# A nanobody against a DUF6624 protein

The surface covered by this nanobody combined a short stretch of strand lined with hydrophobic side chains, helices bearing arginines, and an exposed loop. It belonged to a DUF6624 domain-containing protein from Gammaproteobacteria. All structures and binding outcomes described here were computed, and none was measured.

Target sequence: MHQRNASRLKEIIRAHCWPGISLVGEEASKAAWLVAQHSVSEAGFMAECVHLLEEAVAKDDAEGWHLAFLQDRVRTLAGEPQYYGTQFDVDENGWPTPFPIKDPASVNERRAQLGLDSLEERLGQMTEQERKRRANSQHAS

Starting nanobody: QVQLQESGGGLVQAGGSLRLSCAVSGISLSEASHYWYRQAPGKQRELVAIIYSDGTADYADSAKGRFTISRDNTKNTVYLQMDNLKPEDTAVYYCNAEIEQLNYWGQGTQVTVSS

This is the structural model for those sequences.
Amino acid sequence: MHQRNASRLKEIIRAHCWPGISLVGEEASKAAWLVAQHSVSEAGFMAECVHLLEEAVAKDDAEGWHLAFLQDRVRTLAGEPQYYGTQFDVDENGWPTPFPIKDPASVNERRAQLGLDSLEERLGQMTEQERKRRANSQHAS
Amino acid sequence: QVQLQESGGGLVQAGGSLRLSCAVSGISLSEASHYWYRQAPGKQRELVAIIYSDGTADYADSAKGRFTISRDNTKNTVYLQMDNLKPEDTAVYYCNAEIEQLNYWGQGTQVTVSS
């Protein structure tokens, strides 16, 4: 199934609710999540997918980090503070910084509940990736 | 470092057309998803169009049928063709690039549609 086809995902949801791991297998369930992640022009549909995915995660029928990423994408596209710190902006010097986070003192507890590493670990990884990108750009330009 | 520079804005009469350009440096276009957003005075920034890293596109309802996002990999440039412009399309238009949830922004270009 092509992961960028929101229309096909809507058909599947109509027939089966969220296509969880028990129904479609792990790879197909991830493909469905990717379609939802890439439906940024359809905010209502994405929010519906968040709700359905919450239910699937509660039944251990979907990955917690899929929920974290999709929820935060919906929030940041709406200009609202994210829950899990999965979406990143750049600061004035071009280095990764998370978009605003709701209740940031407890963010790592929320991340751990959905199977994510700490925010500090993720920020470190992103900073290193950006450092490498800048080094490679010096050779390409 | 990744930089985005918008151009092509200006004043146009209702019903007219305008093409915005977003010159991208520091990455190739296939490494990122590229977005156009707009923000009118007193309103929140809103999505207009996306072109994904694989070259497929999607549009907000307000843009469907009138706007076309495209890219030219040899010029490392993303475009927004805006046709049948309406006064409500008046806004600052921003180019965005997203790589693995990291977002880079241009400075914006003003589009003004007179009635």

Residues are numbered sequentially along each chain, without an antibody numbering scheme. At the start, the nanobody's CDR3 loop paired backbone to backbone with target Phe88, while CDR2 lay against the target's His38, Val40 and Ser41. Each variant was made from, and compared with, the best design so far.

## Ala57Ile + Asn103His

Ala57Ile + Asn103His was predicted to strengthen binding. Position 57, in CDR2, made no steady contact before or after. In CDR3, histidine preserved the backbone pairing with target Phe88 and the packing on target Phe99, but lost asparagine's additional hydrogen bond to the Phe88 backbone. These contacts did not explain the gain. Both mutations were carried forward.

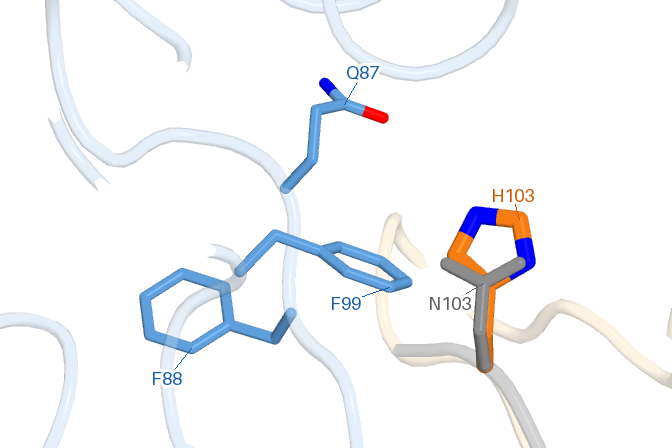
Asn103His near Gln87, Phe88 and Phe99, with the old side chain gray, the new one orange and target residues blue. Only one of the repeated predictions is pictured each time, with dashes for its possible hydrogen bonds; the text counts only contacts that most of the models share.

## Thr56Ile + Leu102Tyr

With Thr56Ile + Leu102Tyr, the nanobody was expected to be a much weaker binder, and no reliable complex emerged. Thr56 had hydrogen-bonded to target His2, which an isoleucine side chain cannot do. Leu102 had nestled among the target's Phe88, Val90, Pro96 and Met126, a hydrophobic pocket that may have been too small for tyrosine.

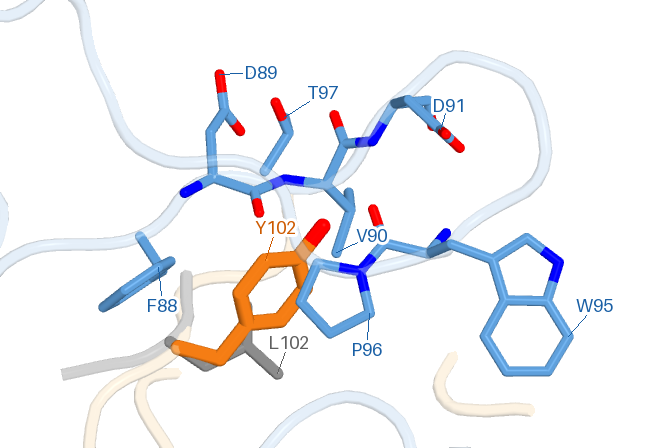
Leu102Tyr, laid onto the earlier design's pose, near target Phe88, Val90 and Pro96.

## Tyr52Phe + Thr56Ser

The CDR2 pair Tyr52Phe + Thr56Ser was predicted to be harmless, though no improvement, and was not kept. Phe52 still rested on target His38 but lacked tyrosine's hydrogen bond to that residue's backbone. Both positions lost touch with target His2, which suggested that these contacts were dispensable.

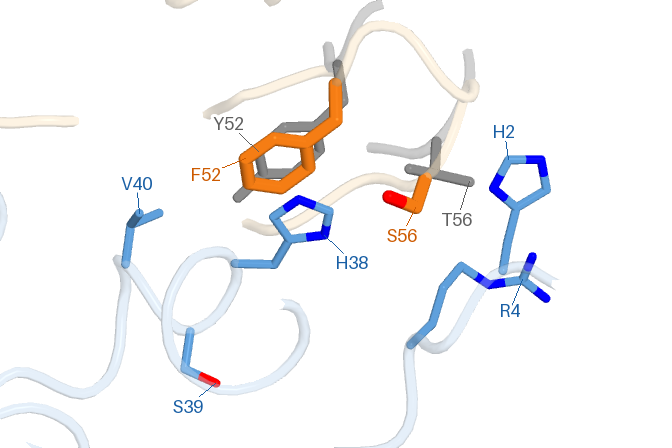
Tyr52Phe and Thr56Ser beside target His2, His38 and Val40.

## Ile50Phe + Glu100Tyr

Ile50Phe + Glu100Tyr was computed to be strongly unfavorable, leaving the binding mode uncertain. Ile50, in CDR2, had leaned on target Val40, whereas Glu100, in CDR3, had only grazed the target's Arg122, Met126 and Gln129. Either new ring could have crowded the interface.

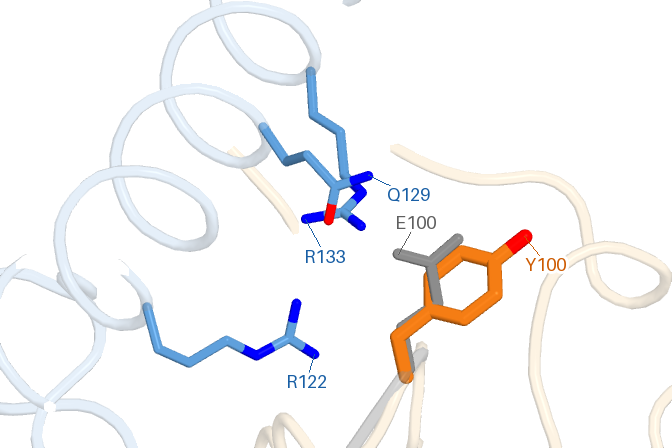
Glu100Tyr near target Arg122, Gln129 and Arg133.

## Gln101His + Tyr104Asp

Gln101His + Tyr104Asp, both in CDR3, was predicted to weaken binding greatly, and the model found no convincing placement. Gln101 had lain against target Phe69 and Gln87. Tyr104 had covered target Val90 and hydrogen-bonded to target Glu130 and Arg133. Aspartate would offer little hydrophobic surface and might repel Glu130, although the histidine could also have contributed.

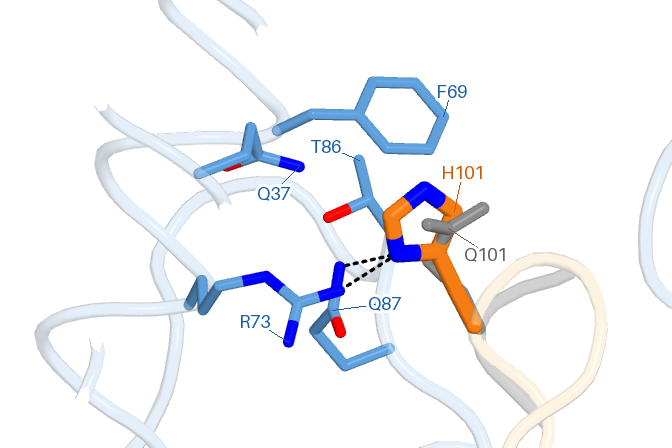
Gln101His near target Phe69, Arg73 and Gln87.

## Asp58Pro + Tyr104Trp

The Asp58Pro + Tyr104Trp variant was predicted to bind more weakly. In CDR2, proline replaced aspartate's hydrogen bonds to target Gln3 and Ser41 with packing on target Val40 and Ser41, and framework Leu47 lost contact with Val40. Trp104 lay on target Val90 and Arg133 without tyrosine's hydrogen bonds. Both sites gave up polar contacts, so the cost could not be assigned.

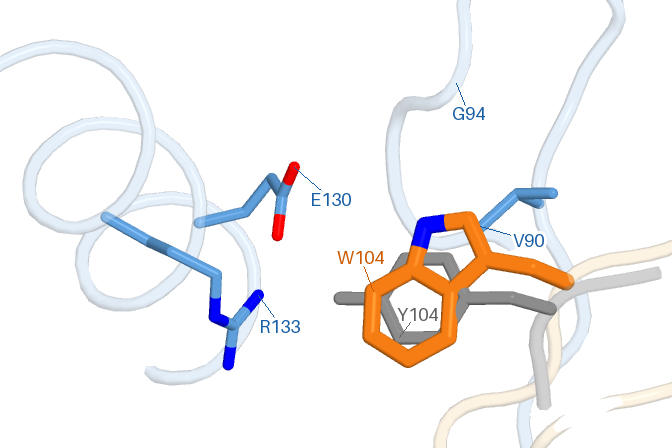
Tyr104Trp among target Val90, Glu130 and Arg133.

## Gly26Leu + Tyr52Arg + Tyr104Trp

Gly26Leu + Tyr52Arg + Tyr104Trp was predicted to be harmful. Leu26, in CDR1, gained a backbone hydrogen bond to target Ser137. Arg52 left target His38 and bonded to target His2, and Trp104 retained only target Val90. The nanobody's Asp58 and Trp105 also lost hydrogen bonds to target Ser41 and Asp89, respectively, hinting at a shift across the interface.

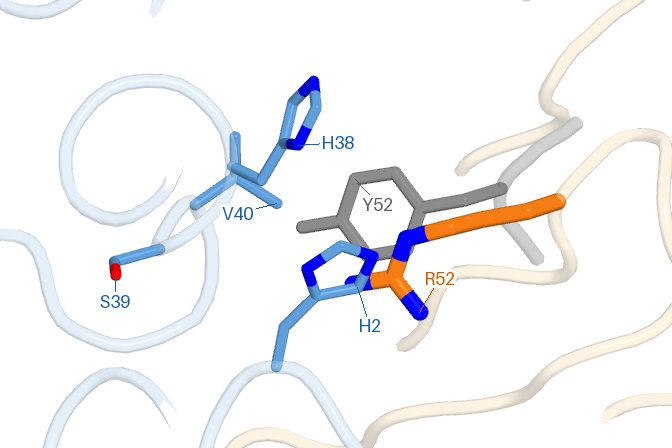
Tyr52Arg near target His2 and His38.

## Ile27Asp + Tyr104Phe

A much weaker binder was expected from Ile27Asp + Tyr104Phe, which yielded no trustworthy pose. Ile27, in CDR1, had only brushed target Arg133, but a charge there may have disturbed the loop itself. Phenylalanine at 104 lacked the hydroxyl for bonding to target Glu130 and Arg133. The two effects could not be separated.

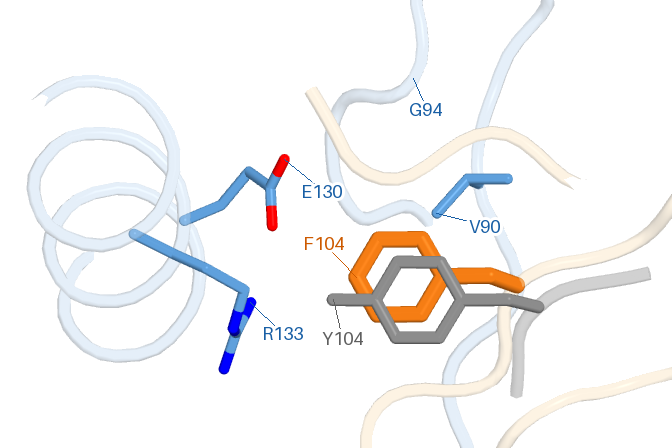
Tyr104Phe beside target Val90, Glu130 and Arg133.

## Glu98Val + Ile99Phe + Leu102Pro

Glu98Val + Ile99Phe + Leu102Pro was predicted to be very harmful, and the complex could not be modelled with confidence. Valine removed the charge behind Glu98's salt bridge to target Arg73, and phenylalanine added bulk where Ile99 had met target Arg133. Proline replaced the pocket-filling leucine and may have distorted the CDR3 backbone that paired with target Phe88.

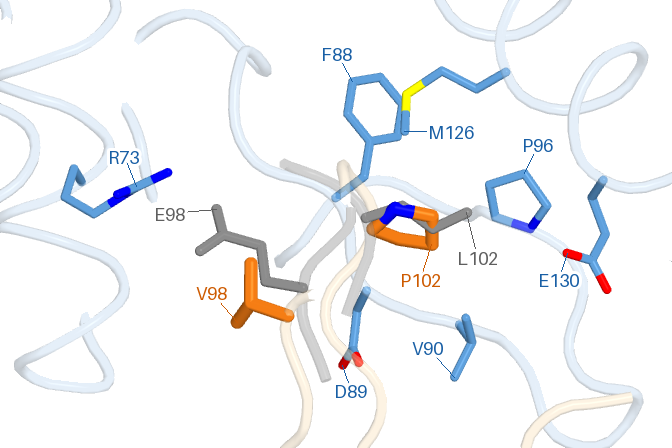
Leu102Pro and Glu98Val with target Arg73, Phe88, Val90 and Met126.

## Tyr59Val + Ile99Thr

Tyr59Val + Ile99Thr was predicted to bind far more weakly, with no dependable pose. Tyr59, in CDR2, had scarcely reached target Gln3 and Ser41, and Ile99 had packed only on target Arg133. Such modest contacts did not account for so large an effect.

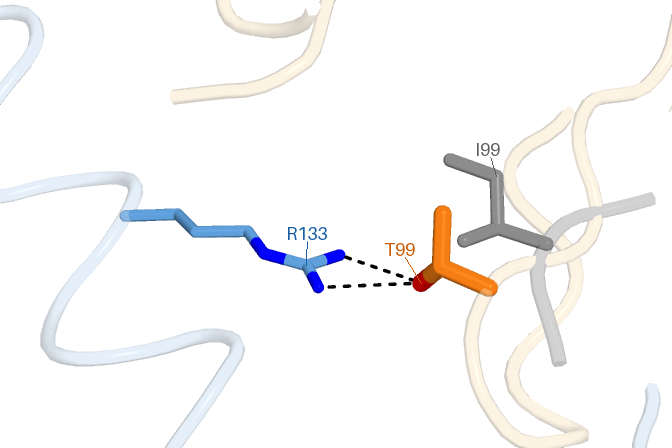
Ile99Thr beside target Arg133.

## Tyr52Leu + Glu100Asp

Tyr52Leu + Glu100Asp was computed to be unfavorable. Leu52 kept the packing on target His38 but lost the bond to its backbone and the contact with target His2. Asp100 remained peripheral, while the nanobody's Gln101 gained hydrogen bonds to target Arg73 and Gln87. Phenylalanine at 52 had shed the same contacts without penalty, so the missing ring or the shorter acid may have mattered.

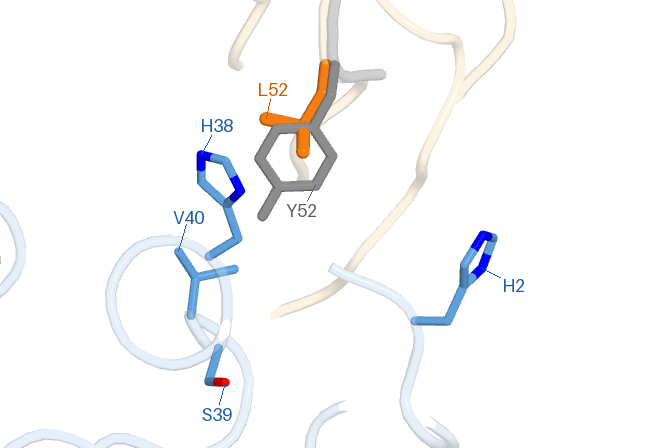
Tyr52Leu near target His2, His38 and Val40.

## Ile99Arg + Tyr104Arg

Ile99Arg + Tyr104Arg was predicted to weaken binding. Arg104 stayed on target Val90 and formed a salt bridge with target Glu130, but lost tyrosine's bond to target Arg133. Arg99 packed against Arg133 as isoleucine had, now bringing like charges together. That repulsion plausibly outweighed the new salt bridge.

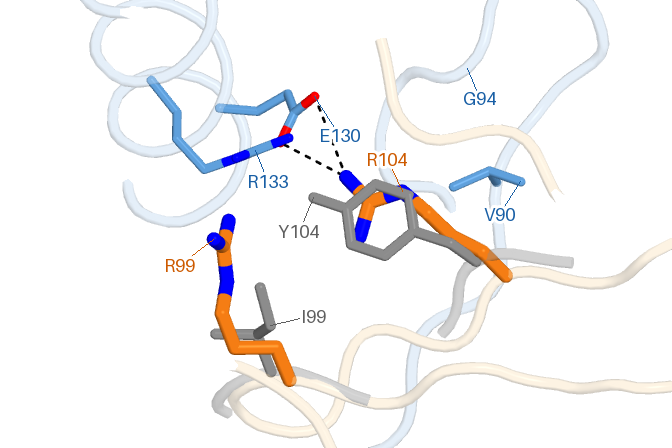
Tyr104Arg and Ile99Arg near target Val90, Glu130 and Arg133.

## Tyr52Phe + Thr56Asp + Gln101Gly

The Tyr52Phe + Thr56Asp + Gln101Gly variant was predicted to bind more tightly. Phe52 stayed on target His38, and Asp56 hydrogen-bonded to that histidine, where threonine had engaged target His2. The nanobody's Asp58 gained bonds to the backbone of target Val40 and Ser41, although Ile50 left Val40. Gly101 gave up packing on target Phe69 and Gln87 but kept the backbone pairing with target Phe88. A better-seated CDR2 was a plausible cause, though no mutation was isolated. All three were carried forward.

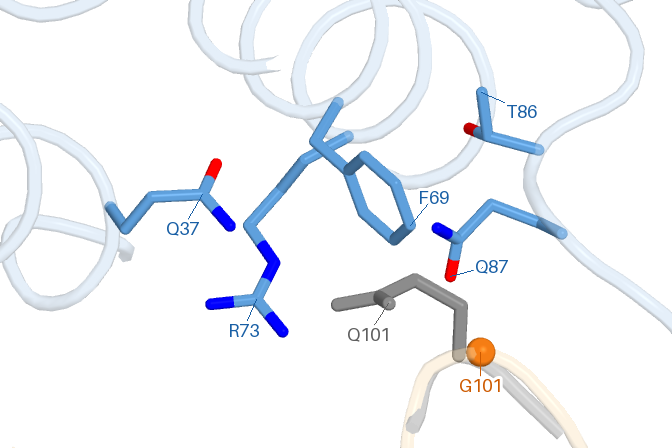
Gln101Gly near target Phe69, Arg73 and Gln87.

## Ile99Arg + Gly101Gln + Leu102Val

Ile99Arg + Gly101Gln + Leu102Val was expected to give a weaker binder. Glutamine recovered its packing on target Phe69 and Gln87, but Arg99 again faced the positive charge of target Arg133. The shorter Val102 reached target Phe88 and Met126 while losing Val90 and Pro96, and the nanobody's Asp58 let go of target Val40. Repulsion and an underfilled pocket probably both contributed.

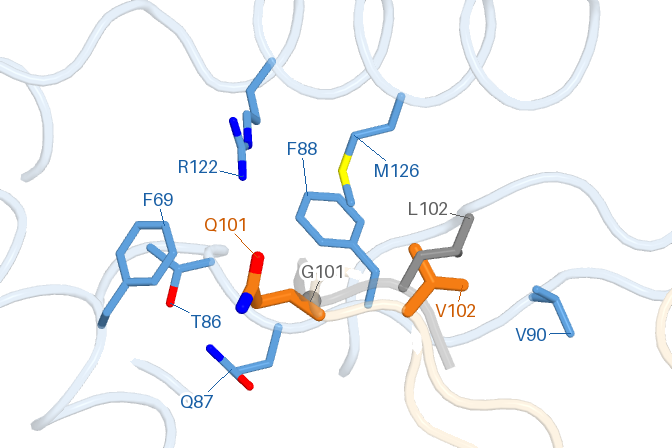
Leu102Val and Gly101Gln with target Phe69, Gln87, Phe88 and Met126.

## Asp56Asn + Leu102Val

Asp56Asn + Leu102Val was predicted to weaken binding sharply. The neutral Asn56 lost the hydrogen bond to target His38 and settled against target His2. Val102 again fell short of target Val90 and Pro96. Two conservative mutations had thus loosened separate parts of the interface, perhaps compounding each other.

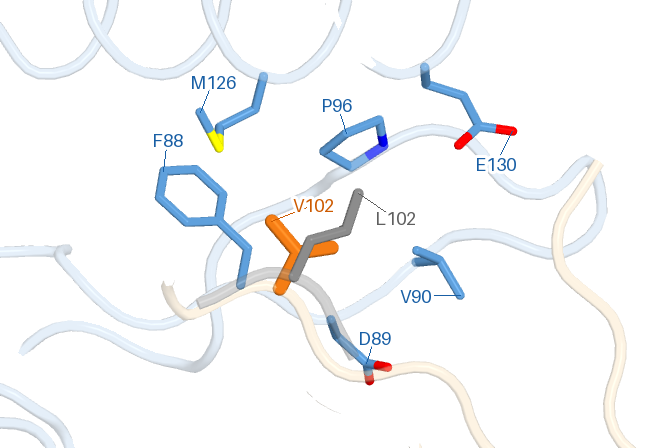
Leu102Val near target Phe88, Val90, Pro96 and Met126.

## Tyr35Trp + Ile99Glu

Tyr35Trp + Ile99Glu was predicted to be helpful. In CDR1, tryptophan exchanged tyrosine's hydrogen bond to target Arg73 for broader packing across the target's Val40, Arg73 and Leu77. Glu99 turned a glancing contact with target Arg133 into a salt bridge, consistent with the poorer predictions when arginine stood there. Either mutation could have supplied the gain, and both were carried forward.

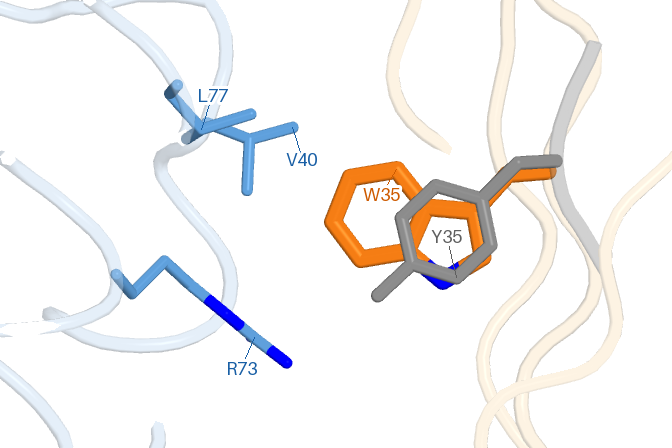
Tyr35Trp against target Val40, Arg73 and Leu77.

## Gly26Arg + Asp54Tyr + Asp58Lys

Gly26Arg + Asp54Tyr + Asp58Lys was computed to be highly unfavorable. Arg26 gained a backbone bond to target Arg133, and Tyr54, in CDR2, bonded to target His38, which the nanobody's Asp56 released. Lys58 abandoned aspartate's hydrogen bonds to target Val40 and Ser41 and lay on target His2. Losing that anchor was a likely cause, although CDR3 also lost bonds to target Gln87 and Arg122.

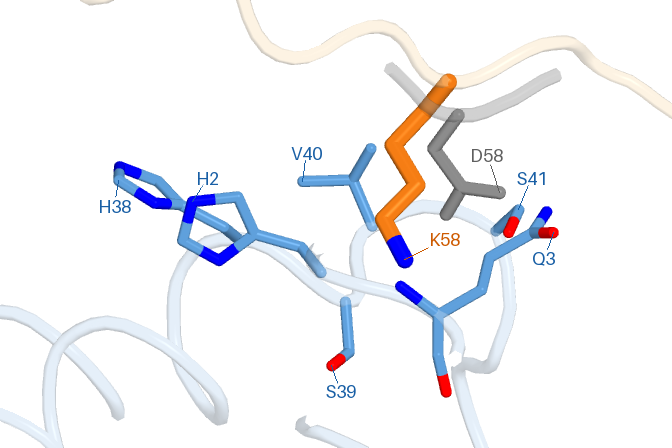
Asp58Lys near target His2, Val40 and Ser41.

## Tyr59Phe + Tyr104Trp

Tyr59Phe + Tyr104Trp was predicted to leave binding about the same and was not kept. Position 59 still only skimmed target Ser41. Trp104 packed on target Val90 and Arg133 without tyrosine's hydrogen bonds, suggesting that a large ring could stand in for them here, and that the earlier Trp104 variants may have suffered from their other mutations.

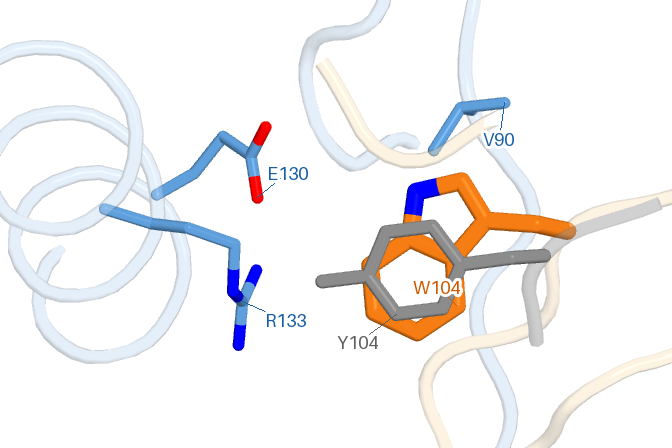
Tyr104Trp beside target Val90, Glu130 and Arg133.

## What the predictions favor

The best design overall carried Tyr35Trp + Tyr52Phe + Thr56Asp + Ala57Ile + Ile99Glu + Gln101Gly + Asn103His. It had a confidently modelled interface and was expected to be a far stronger binder than the starting nanobody.

Final nanobody: QVQLQESGGGLVQAGGSLRLSCAVSGISLSEASHWWYRQAPGKQRELVAIIFSDGDIDYADSAKGRFTISRDNTKNTVYLQMDNLKPEDTAVYYCNAEEEGLHYWGQGTQVTVSS

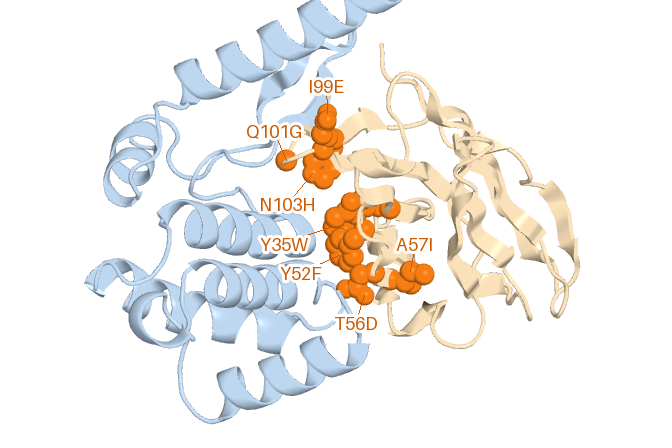
The final complex, with the target pale blue, the nanobody pale orange and side chains that differ from the start as orange spheres.

Because mutations always came in groups, preferences at single positions remained inferences. In CDR3, the predictions favored backbone pairing of positions 101 and 103 with target Phe88, for which glycine sufficed at 101, and leucine at 102 in the hydrophobic pocket. They favored glutamates at 98 and 99, opposite target Arg73 and Arg133, and tyrosine or tryptophan at 104 over target Val90.

Elsewhere, they favored tryptophan at 35 across target Val40, Arg73 and Leu77, an aromatic ring at 52 on target His38, and aspartates at 56 and 58 to hydrogen-bond with the target loop from His38 to Ser41. The changes to avoid, on these predictions, were positive charge at 52, 58 or 99, a smaller, bulkier or more rigid residue at 102, and loss of the acid at 56, 58 or 98.